# Shaping a helical minibinder against a Uma2 family endonuclease

The starting design was a 69-residue minibinder that laid two helices against a Uma2 family endonuclease from Chitinophagaceae.

Target sequence: MIKGFPYSMAPAPTWQHQDFGSDFVTEFKNAFRKSSSACGCKVLYECDWIVNEDTLVRPNVMIVCEPIEGKYPTKKPPSLILEILSPATILKDRNTKYNLYQAYGVKYYIIANPDKKELEIFLLEGNQYKLQAMLFTFKLTGTCTVEVDVAGLFQ

Starting binder: NIQKVMKALKKFMNAYKLLAKVYKKALKQAKKQNGGDKKKIKAAKKKYDKQFKSSLKREFKRLLKKLKQ

Predicted complex (target, then binder):
């Protein structure tokens, strides 16, 4: 950003954004290794999810527990999506993504701001997201439950 | 050393601020979503109180571990 106006080039994530994302991936992968063998979930970093014919998103991290038949997860929602805010991202996209993920059945939606050390964990109950005061236990499928301290990643 | 103690205390205070802020947001959302249903709001508050207490306990244990290093 020069002179306070965005250029046509898309800004790259900051190192703090990337570090948080990689730590998040690492902690969930470690948690899957510790679980008894029932978790066949993949932790995908900056991967596309093809929601429908007209809608494609690229979350910072998503956890997909359903088989992936092609190059990208398609139609069936991830069990968990993490979006990491940065100075380059704006609040306006937040409501659009919230409504989209809620409507398509993403069970856990996590919004993290590493710069402000802010964390919101939404759990889908019925057809509505319920903001959790904090959560350490993630039931990703009927047979896959893991313990992860996401708030601890700000340490 | 004193610098180590103050750094650990600052991290704990920041964690507390995060936990308190998200607790307040969760209660606010629950009140809005339940349309004044006091029974449902009370149940949500009980759940959030448990989550907050458990999280604060984890952060306090982390503080004690750092102070013993």
């Amino acid at each position: 950003m020069i002179k306070g106006f965005p250029y046509s080039m898309a800004p790259a994530p900051t190192w703090q954004h990337q570090d948080f994302g990689s730590d998040f991936v690492t902690e969930f992968k470690n948690a899957f290794r510790k679980s008894s063998s029932a978790c066949g979930c993949k932790v995908l970093y900056e991967c596309d999810w093809i929601v429908n014919e007209d809608t494609l998103v690229r979350p910072n991290v998503m956890i997909v527990c359903e088989p992936i038949e092609g190059k990208y997860p398609t139609k069936k929602p991830p069990s968990l999506i993490l979006e990491i805010l940065s100075p380059a991202t704006i609040l306006k996209d937040r409501n659009t993504k919230y409504n989209l993920y809620q409507a398509y059945g993403v069970k856990y939606y996590i919004i993290a701001n590493p710069d402000k050390k802010e964390l919101e964990i939404f759990l889908l109950e019925g057809n509505q997201y319920k903001l959790q005061a904090m959560l350490f236990t993630f039931k990703l499928t009927g047979t896959c439950t893991v313990e992860v301290d996401v708030a601890g990643l700000f340490q | 050393n004193i610098q180590k103690v103050m750094k650990a205390l600052k991290k704990f205070m920041n964690a507390y601020k995060l936990l308190a802020k998200v607790y307040k947001k969760a209660l606010k959302q629950a009140k809005k979503q339940n349309g004044g249903d006091k029974k449902k709001i009370k149940a949500a508050k009980k759940k959030y109180d448990k989550q907050f207490k458990s999280s604060l306990k984890r952060e306090f244990k982390r503080l004690l571990k750092k102070l013993k290093q």

Both helices met the target stretch from Leu131 to Met134. Helix 1 also reached Glu118 and Phe154, while helix 2 ran past Phe136 toward Asp149. Throughout, residues numbered 69 or below are the binder's, and higher numbers are the target's. All structures and binding outcomes were computed from models, not measured.

## Helix 2 at Phe136

Round 1 made S55Y+R58Y. Ser55 had touched the target's Met134 and Phe136, and Arg58 had touched Phe136. Carrying both replacements, the binder was predicted to bind more strongly, and it became the running best. Both tyrosines met Phe136 and Asp149, with Tyr55 keeping Met134 and hydrogen-bonding to Asp149. Although hydrogen bonds from Lys47 and Glu59 disappeared, the rings probably suited this greasy patch with its polar rim.

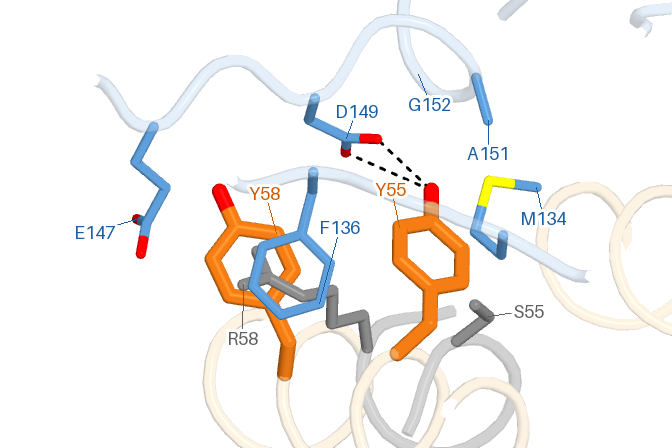
S55Y+R58Y near Met134, Phe136 and Asp149, with old side chains gray, new ones orange and target residues blue. Dashes in these pictures mark polar contacts in a single prediction; the description keeps to bonds found in a majority of the models.

## Both helices around Ala133

Round 2 tried V22A, trimming a valine that rested on the target's Ala133. With alanine in place, modelled binding was far worse, and the variant was dropped. No reliable bound arrangement emerged, so lost nonpolar contact was only a possible cause.

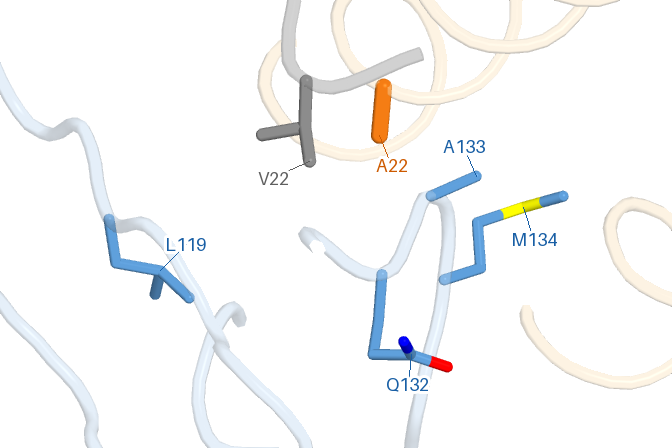
V22A beside Leu119, Gln132 and Ala133.

Round 3 combined L18V+Y48H+Y58L. Leu18 had contacted Ala151 and Phe154, Tyr48 had touched Ala133 and hydrogen-bonded to the Leu131 backbone, and Tyr58 had met Phe136 and Asp149. Calculations indicated that the combination strongly disfavored complex formation, and it was discarded. With no dependable placement, blame could not be divided among the three smaller side chains.

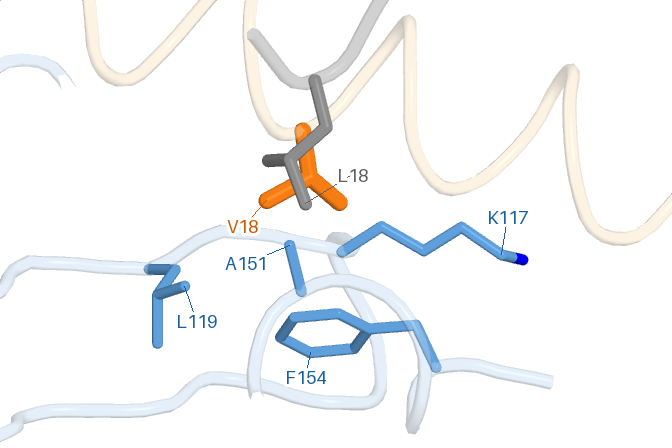
L18V near Leu119, Ala151 and Phe154.

Round 4 made K47N+Y58T, replacing Lys47's salt bridge to Glu125 and Tyr58's ring against Phe136 and Asp149. Compared with the running best, the pair produced much looser predicted binding and was rejected. Asn47 only grazed Gln132, Thr58 kept just Phe136, and neighboring Tyr55 lost Asp149. Both the missing charge and the shorter reach may have mattered.

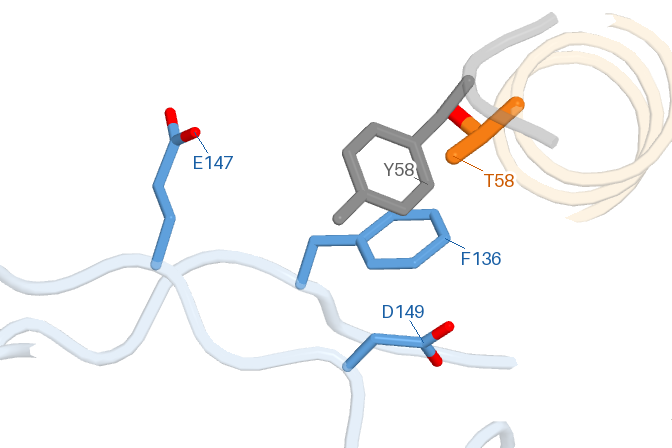
Y58T near Phe136, Glu147 and Asp149.

Round 5 tested Y23R, where the tyrosine lay against Ala133. Introduced alone, arginine was a computed setback and was not kept. It scarcely reached Ala133, and although Lys25 gained a salt bridge to Glu118, a flexible, charged side chain probably covered the target's methyl group less well than a ring.

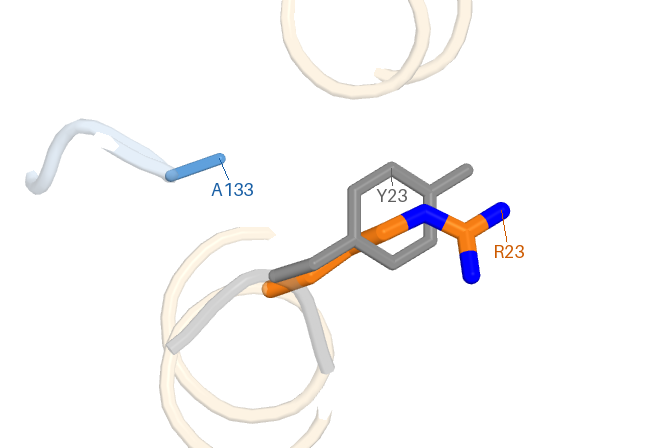
Y23R beside Ala133.

Round 6 made V22K+A26I+E59Y. Val22 had touched Ala133, Ala26 had touched Leu131 and Ala133, and Glu59 had sat near Asp149. The variant was expected to bind far less avidly than the running best and was set aside. It could not be placed reliably. Crowding near Ala133 was one possible explanation.

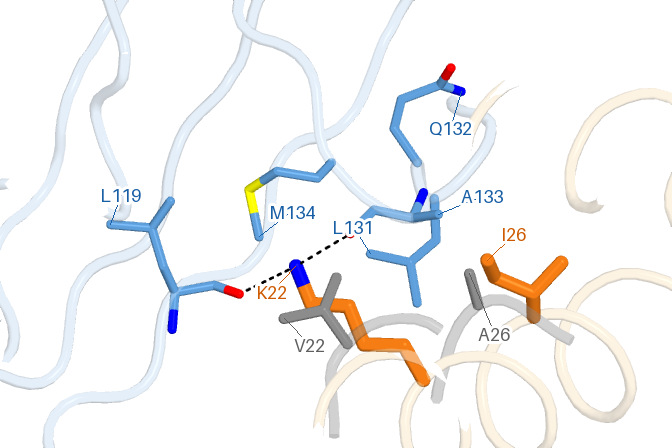
V22K+A26I near Leu131, Gln132 and Ala133.

## Polar contacts and the interface margins

Round 7 tried E59Q on the glutamate near the target's Asp149. Carrying glutamine, the binder was predicted to be stronger, and it became the running best. Gln59 hydrogen-bonded to Asp149. An amide of similar size had apparently turned repulsion between two negative charges into attraction.

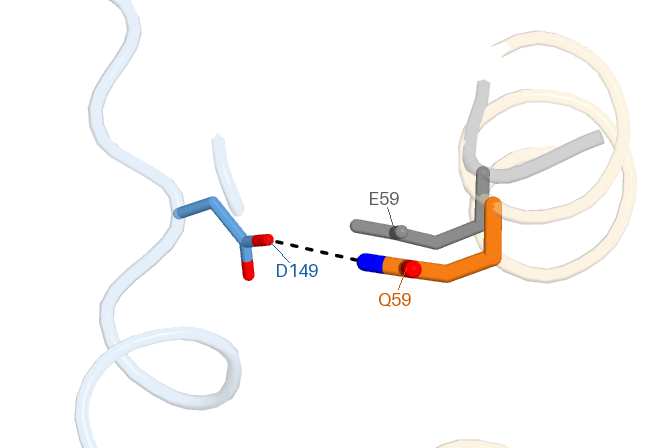
E59Q beside Asp149.

Round 8 made Q33V+Q51V. Gln33 had touched Gln128 and hydrogen-bonded to the Tyr129 backbone, while Gln51 had bonded to Gln132 and the backbones of Ala133 and Met134. With both valines in place, modelled binding was far worse, and they were dropped. No trustworthy complex emerged, perhaps because valine's side chain cannot form such hydrogen bonds.

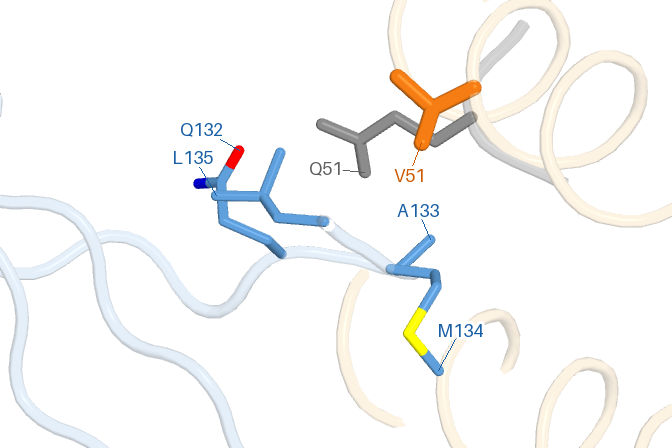
Q51V near Gln132, Ala133 and Met134, with the variant laid onto the earlier design's pose.

Round 9 combined K11R+L18F+N34D. Lys11 had brushed Gln155, Leu18 had contacted Ala151 and Phe154, and Asn34 had no steady partner. Calculations indicated a roughly neutral effect on complex formation, so the running best stood. Phe18 added Leu119 and Met134, and Asp34 formed a salt bridge with Lys130, but Gln29 lost its hydrogen bond to the Leu131 backbone. Gains and losses may have cancelled.

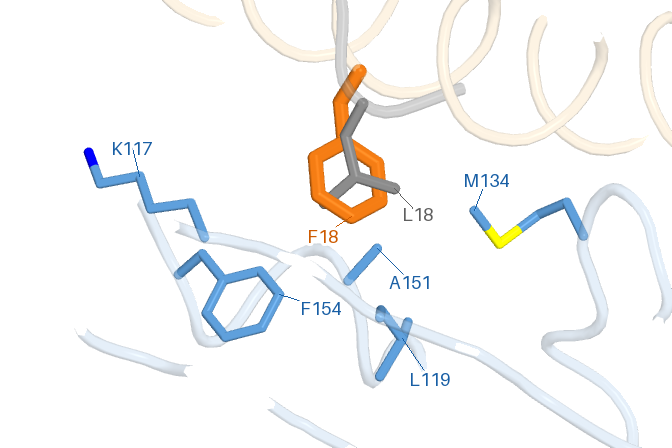
L18F among Leu119, Met134, Ala151 and Phe154.

Round 10 made Q51V+S54L+Y55W. Gln51 had bonded along Gln132 to Met134, Ser54 had grazed Phe136, and Tyr55 had spanned Met134, Phe136 and Asp149. Against the running best, these produced much looser predicted binding and were rejected. The model found no convincing placement. Q51V's second appearance in such a result cast suspicion on it without isolating it.

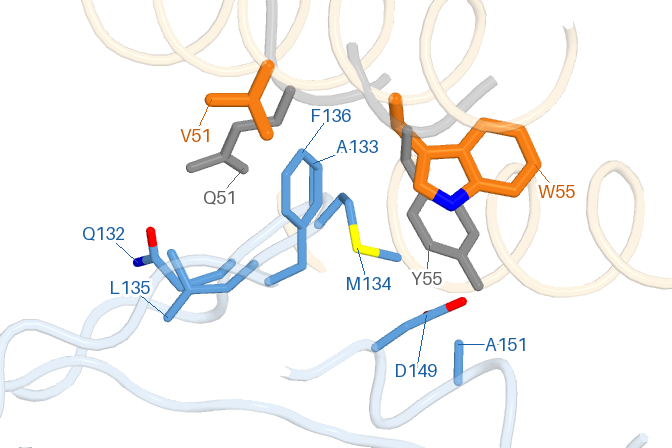
Y55W+Q51V near Ala133, Met134, Phe136 and Asp149.

## Helix 1 along the target's strands

Round 11 tried K10R+V22A+Q29F. Lys10 had no steady contact, Val22 had rested on Ala133, and Gln29 had touched Leu131 and bonded to its backbone. Together, the replacements were a predicted improvement and gave the new running best. Phe29 lay against Phe122 and Leu131, and Gln33 gained a hydrogen bond to Lys130. Arg10 found no steady partner, and Ala22 made only glancing contacts. The new ring plausibly helped, but it was not tested alone. Since V22A had fared badly in round 2, its effect evidently depended on the surrounding sequence.

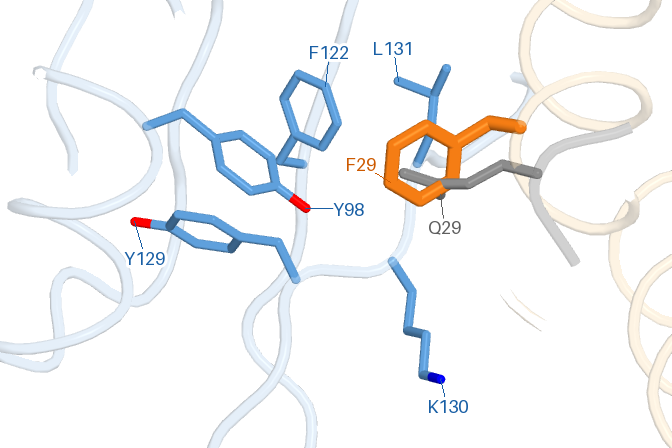
Q29F near Tyr98, Phe122 and Leu131.

Round 12 made L18V+K25R+K61R. Leu18 had contacted Ala151 and Phe154, Lys25 had paired with Glu118, and Lys61 had no steady partner. The variant was expected to bind about as well as the running best and was not adopted. Val18 kept both contacts and added Lys117, while Arg25 bridged Glu118 and Glu120. Valine's tolerance here suggested that round 3 had suffered mainly from its other replacements, though the background had changed.

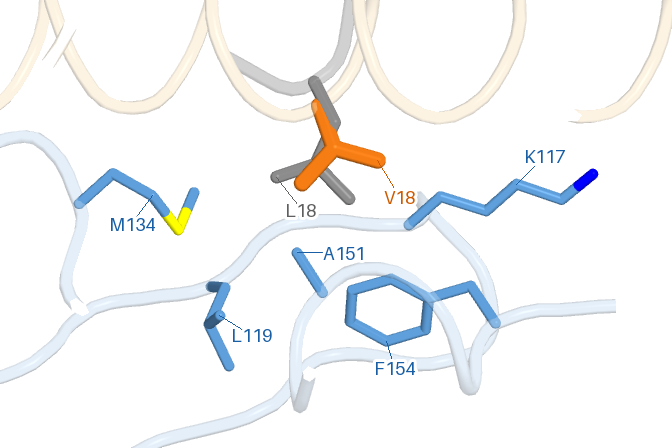
L18V near Lys117, Ala151 and Phe154.

Round 13 combined K11Y+A26N+F29L. Lys11 had touched Gln155, Ala26 had touched Leu131 and Ala133, and Phe29 had met Phe122 and Leu131. Carrying these, the binder was predicted to be weaker, and it was dropped. Tyr11 and Asn26 made new hydrogen bonds, but Leu29 missed Phe122, and Gln33 lost its bonds to Tyr129 and Lys130. Those losses may have outweighed the additions.

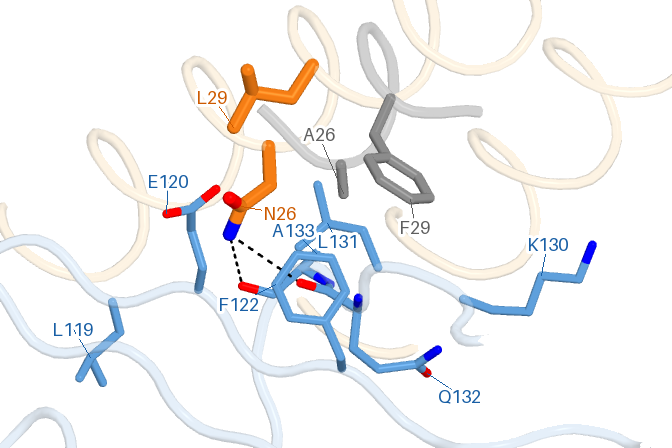
A26N+F29L near Phe122, Leu131, Gln132 and Ala133.

## Helix 2 beside Met134 and Phe136

Round 14 tested S54E, where serine had only brushed the target's Phe136. With glutamate in place, modelled binding was about the same, and the running best stood. Glu54 also just skimmed Phe136, suggesting a peripheral position.

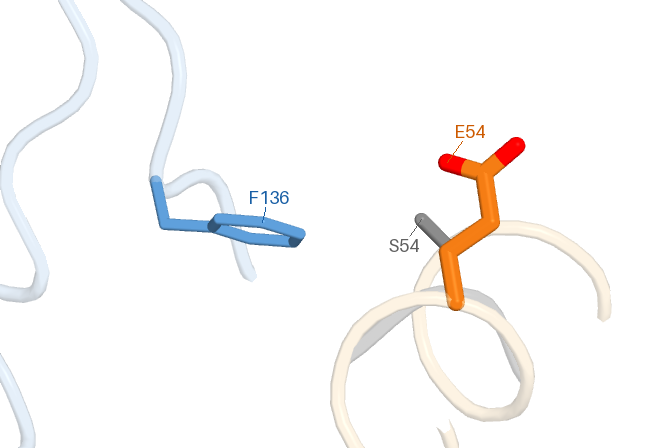
S54E beside Phe136.

Round 15 made F29H+Y55S+Y58F. Phe29 had met Phe122 and Leu131, both tyrosines had met Phe136 and Asp149, and Tyr55 had also touched Met134. Calculations indicated that the combination strongly disfavored complex formation, and it was discarded. His29 and Phe58 preserved their predecessors' contacts, but Ser55 kept only Met134, and Gln51 lost its hold on that residue. This pointed toward position 55, although histidine's polarity could also have contributed.

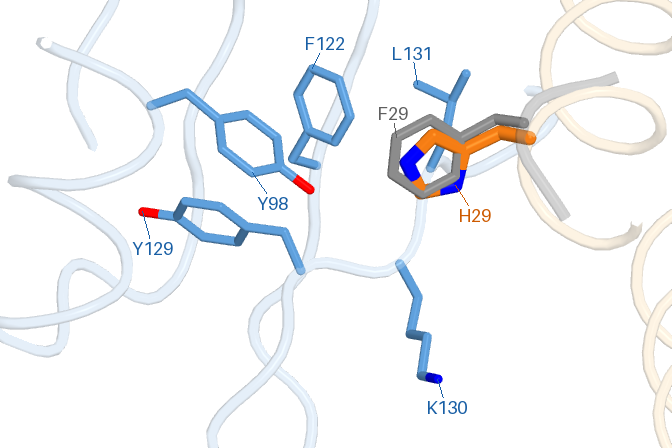
F29H near Phe122, Lys130 and Leu131.

Round 16 tried Y48N+Y55A+K57G. Tyr48 had bonded to the Leu131 backbone and touched Gln132 and Ala133, Tyr55 had spanned Met134, Phe136 and Asp149, and Lys57 had no steady contact. Compared with the running best, the set produced looser predicted binding and was not kept. Asn48 retained only Ala133, and Ala55 only Met134. Losing two rings and their hydrogen bonds probably hurt, and glycine may have loosened the helix.

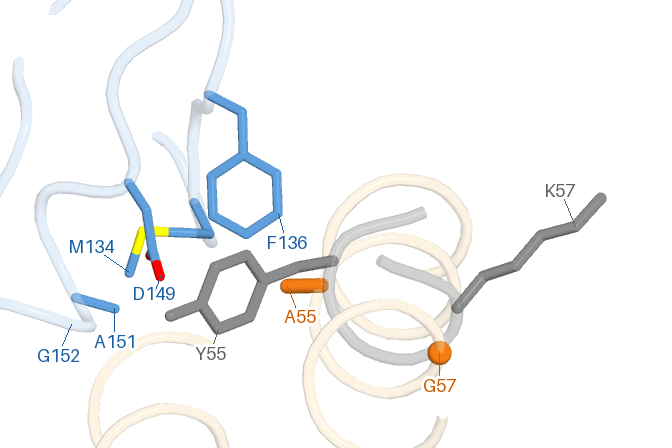
Y55A+K57G near Met134, Phe136 and Asp149.

## What the target asks of a binder

The best design overall came from round 11 and carried K10R+V22A+Q29F+S55Y+R58Y+E59Q. It was predicted to bind far better than the start, with a confidently modelled interface.

Final binder: NIQKVMKALRKFMNAYKLLAKAYKKALKFAKKQNGGDKKKIKAAKKKYDKQFKSYLKYQFKRLLKKLKQ

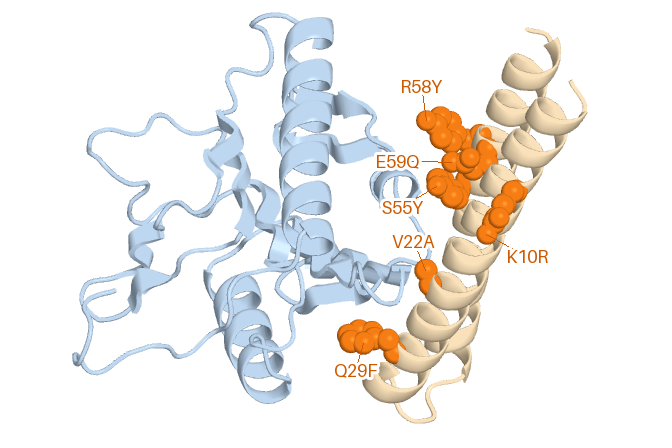
The final complex, with the target pale blue, the binder pale orange and side chains differing from the start as orange spheres.

On helix 1, the predictions favored phenylalanine at 29 against the target's Phe122 and Leu131, and tyrosine at 23 over Ala133. Small residues at 22 and 26 suited the final design, while position 18 accepted several nonpolar sizes beside Phe154.

On helix 2, they favored tyrosines at 55 and 58 across Phe136 and Asp149, with neutral glutamine at 59. The best design also kept salt bridges from Lys47 to Glu125 and from Arg62 to Asp149. Gln33, Tyr48 and Gln51 tied the two helices to the target's backbone through hydrogen bonds.

The predictions argued against a negative charge at 59 and arginine at 23. Less certainly, because the replacements came in groups, they also argued against shrinking the tyrosines at 48, 55 and 58 or giving up Gln51's hydrogen bonds.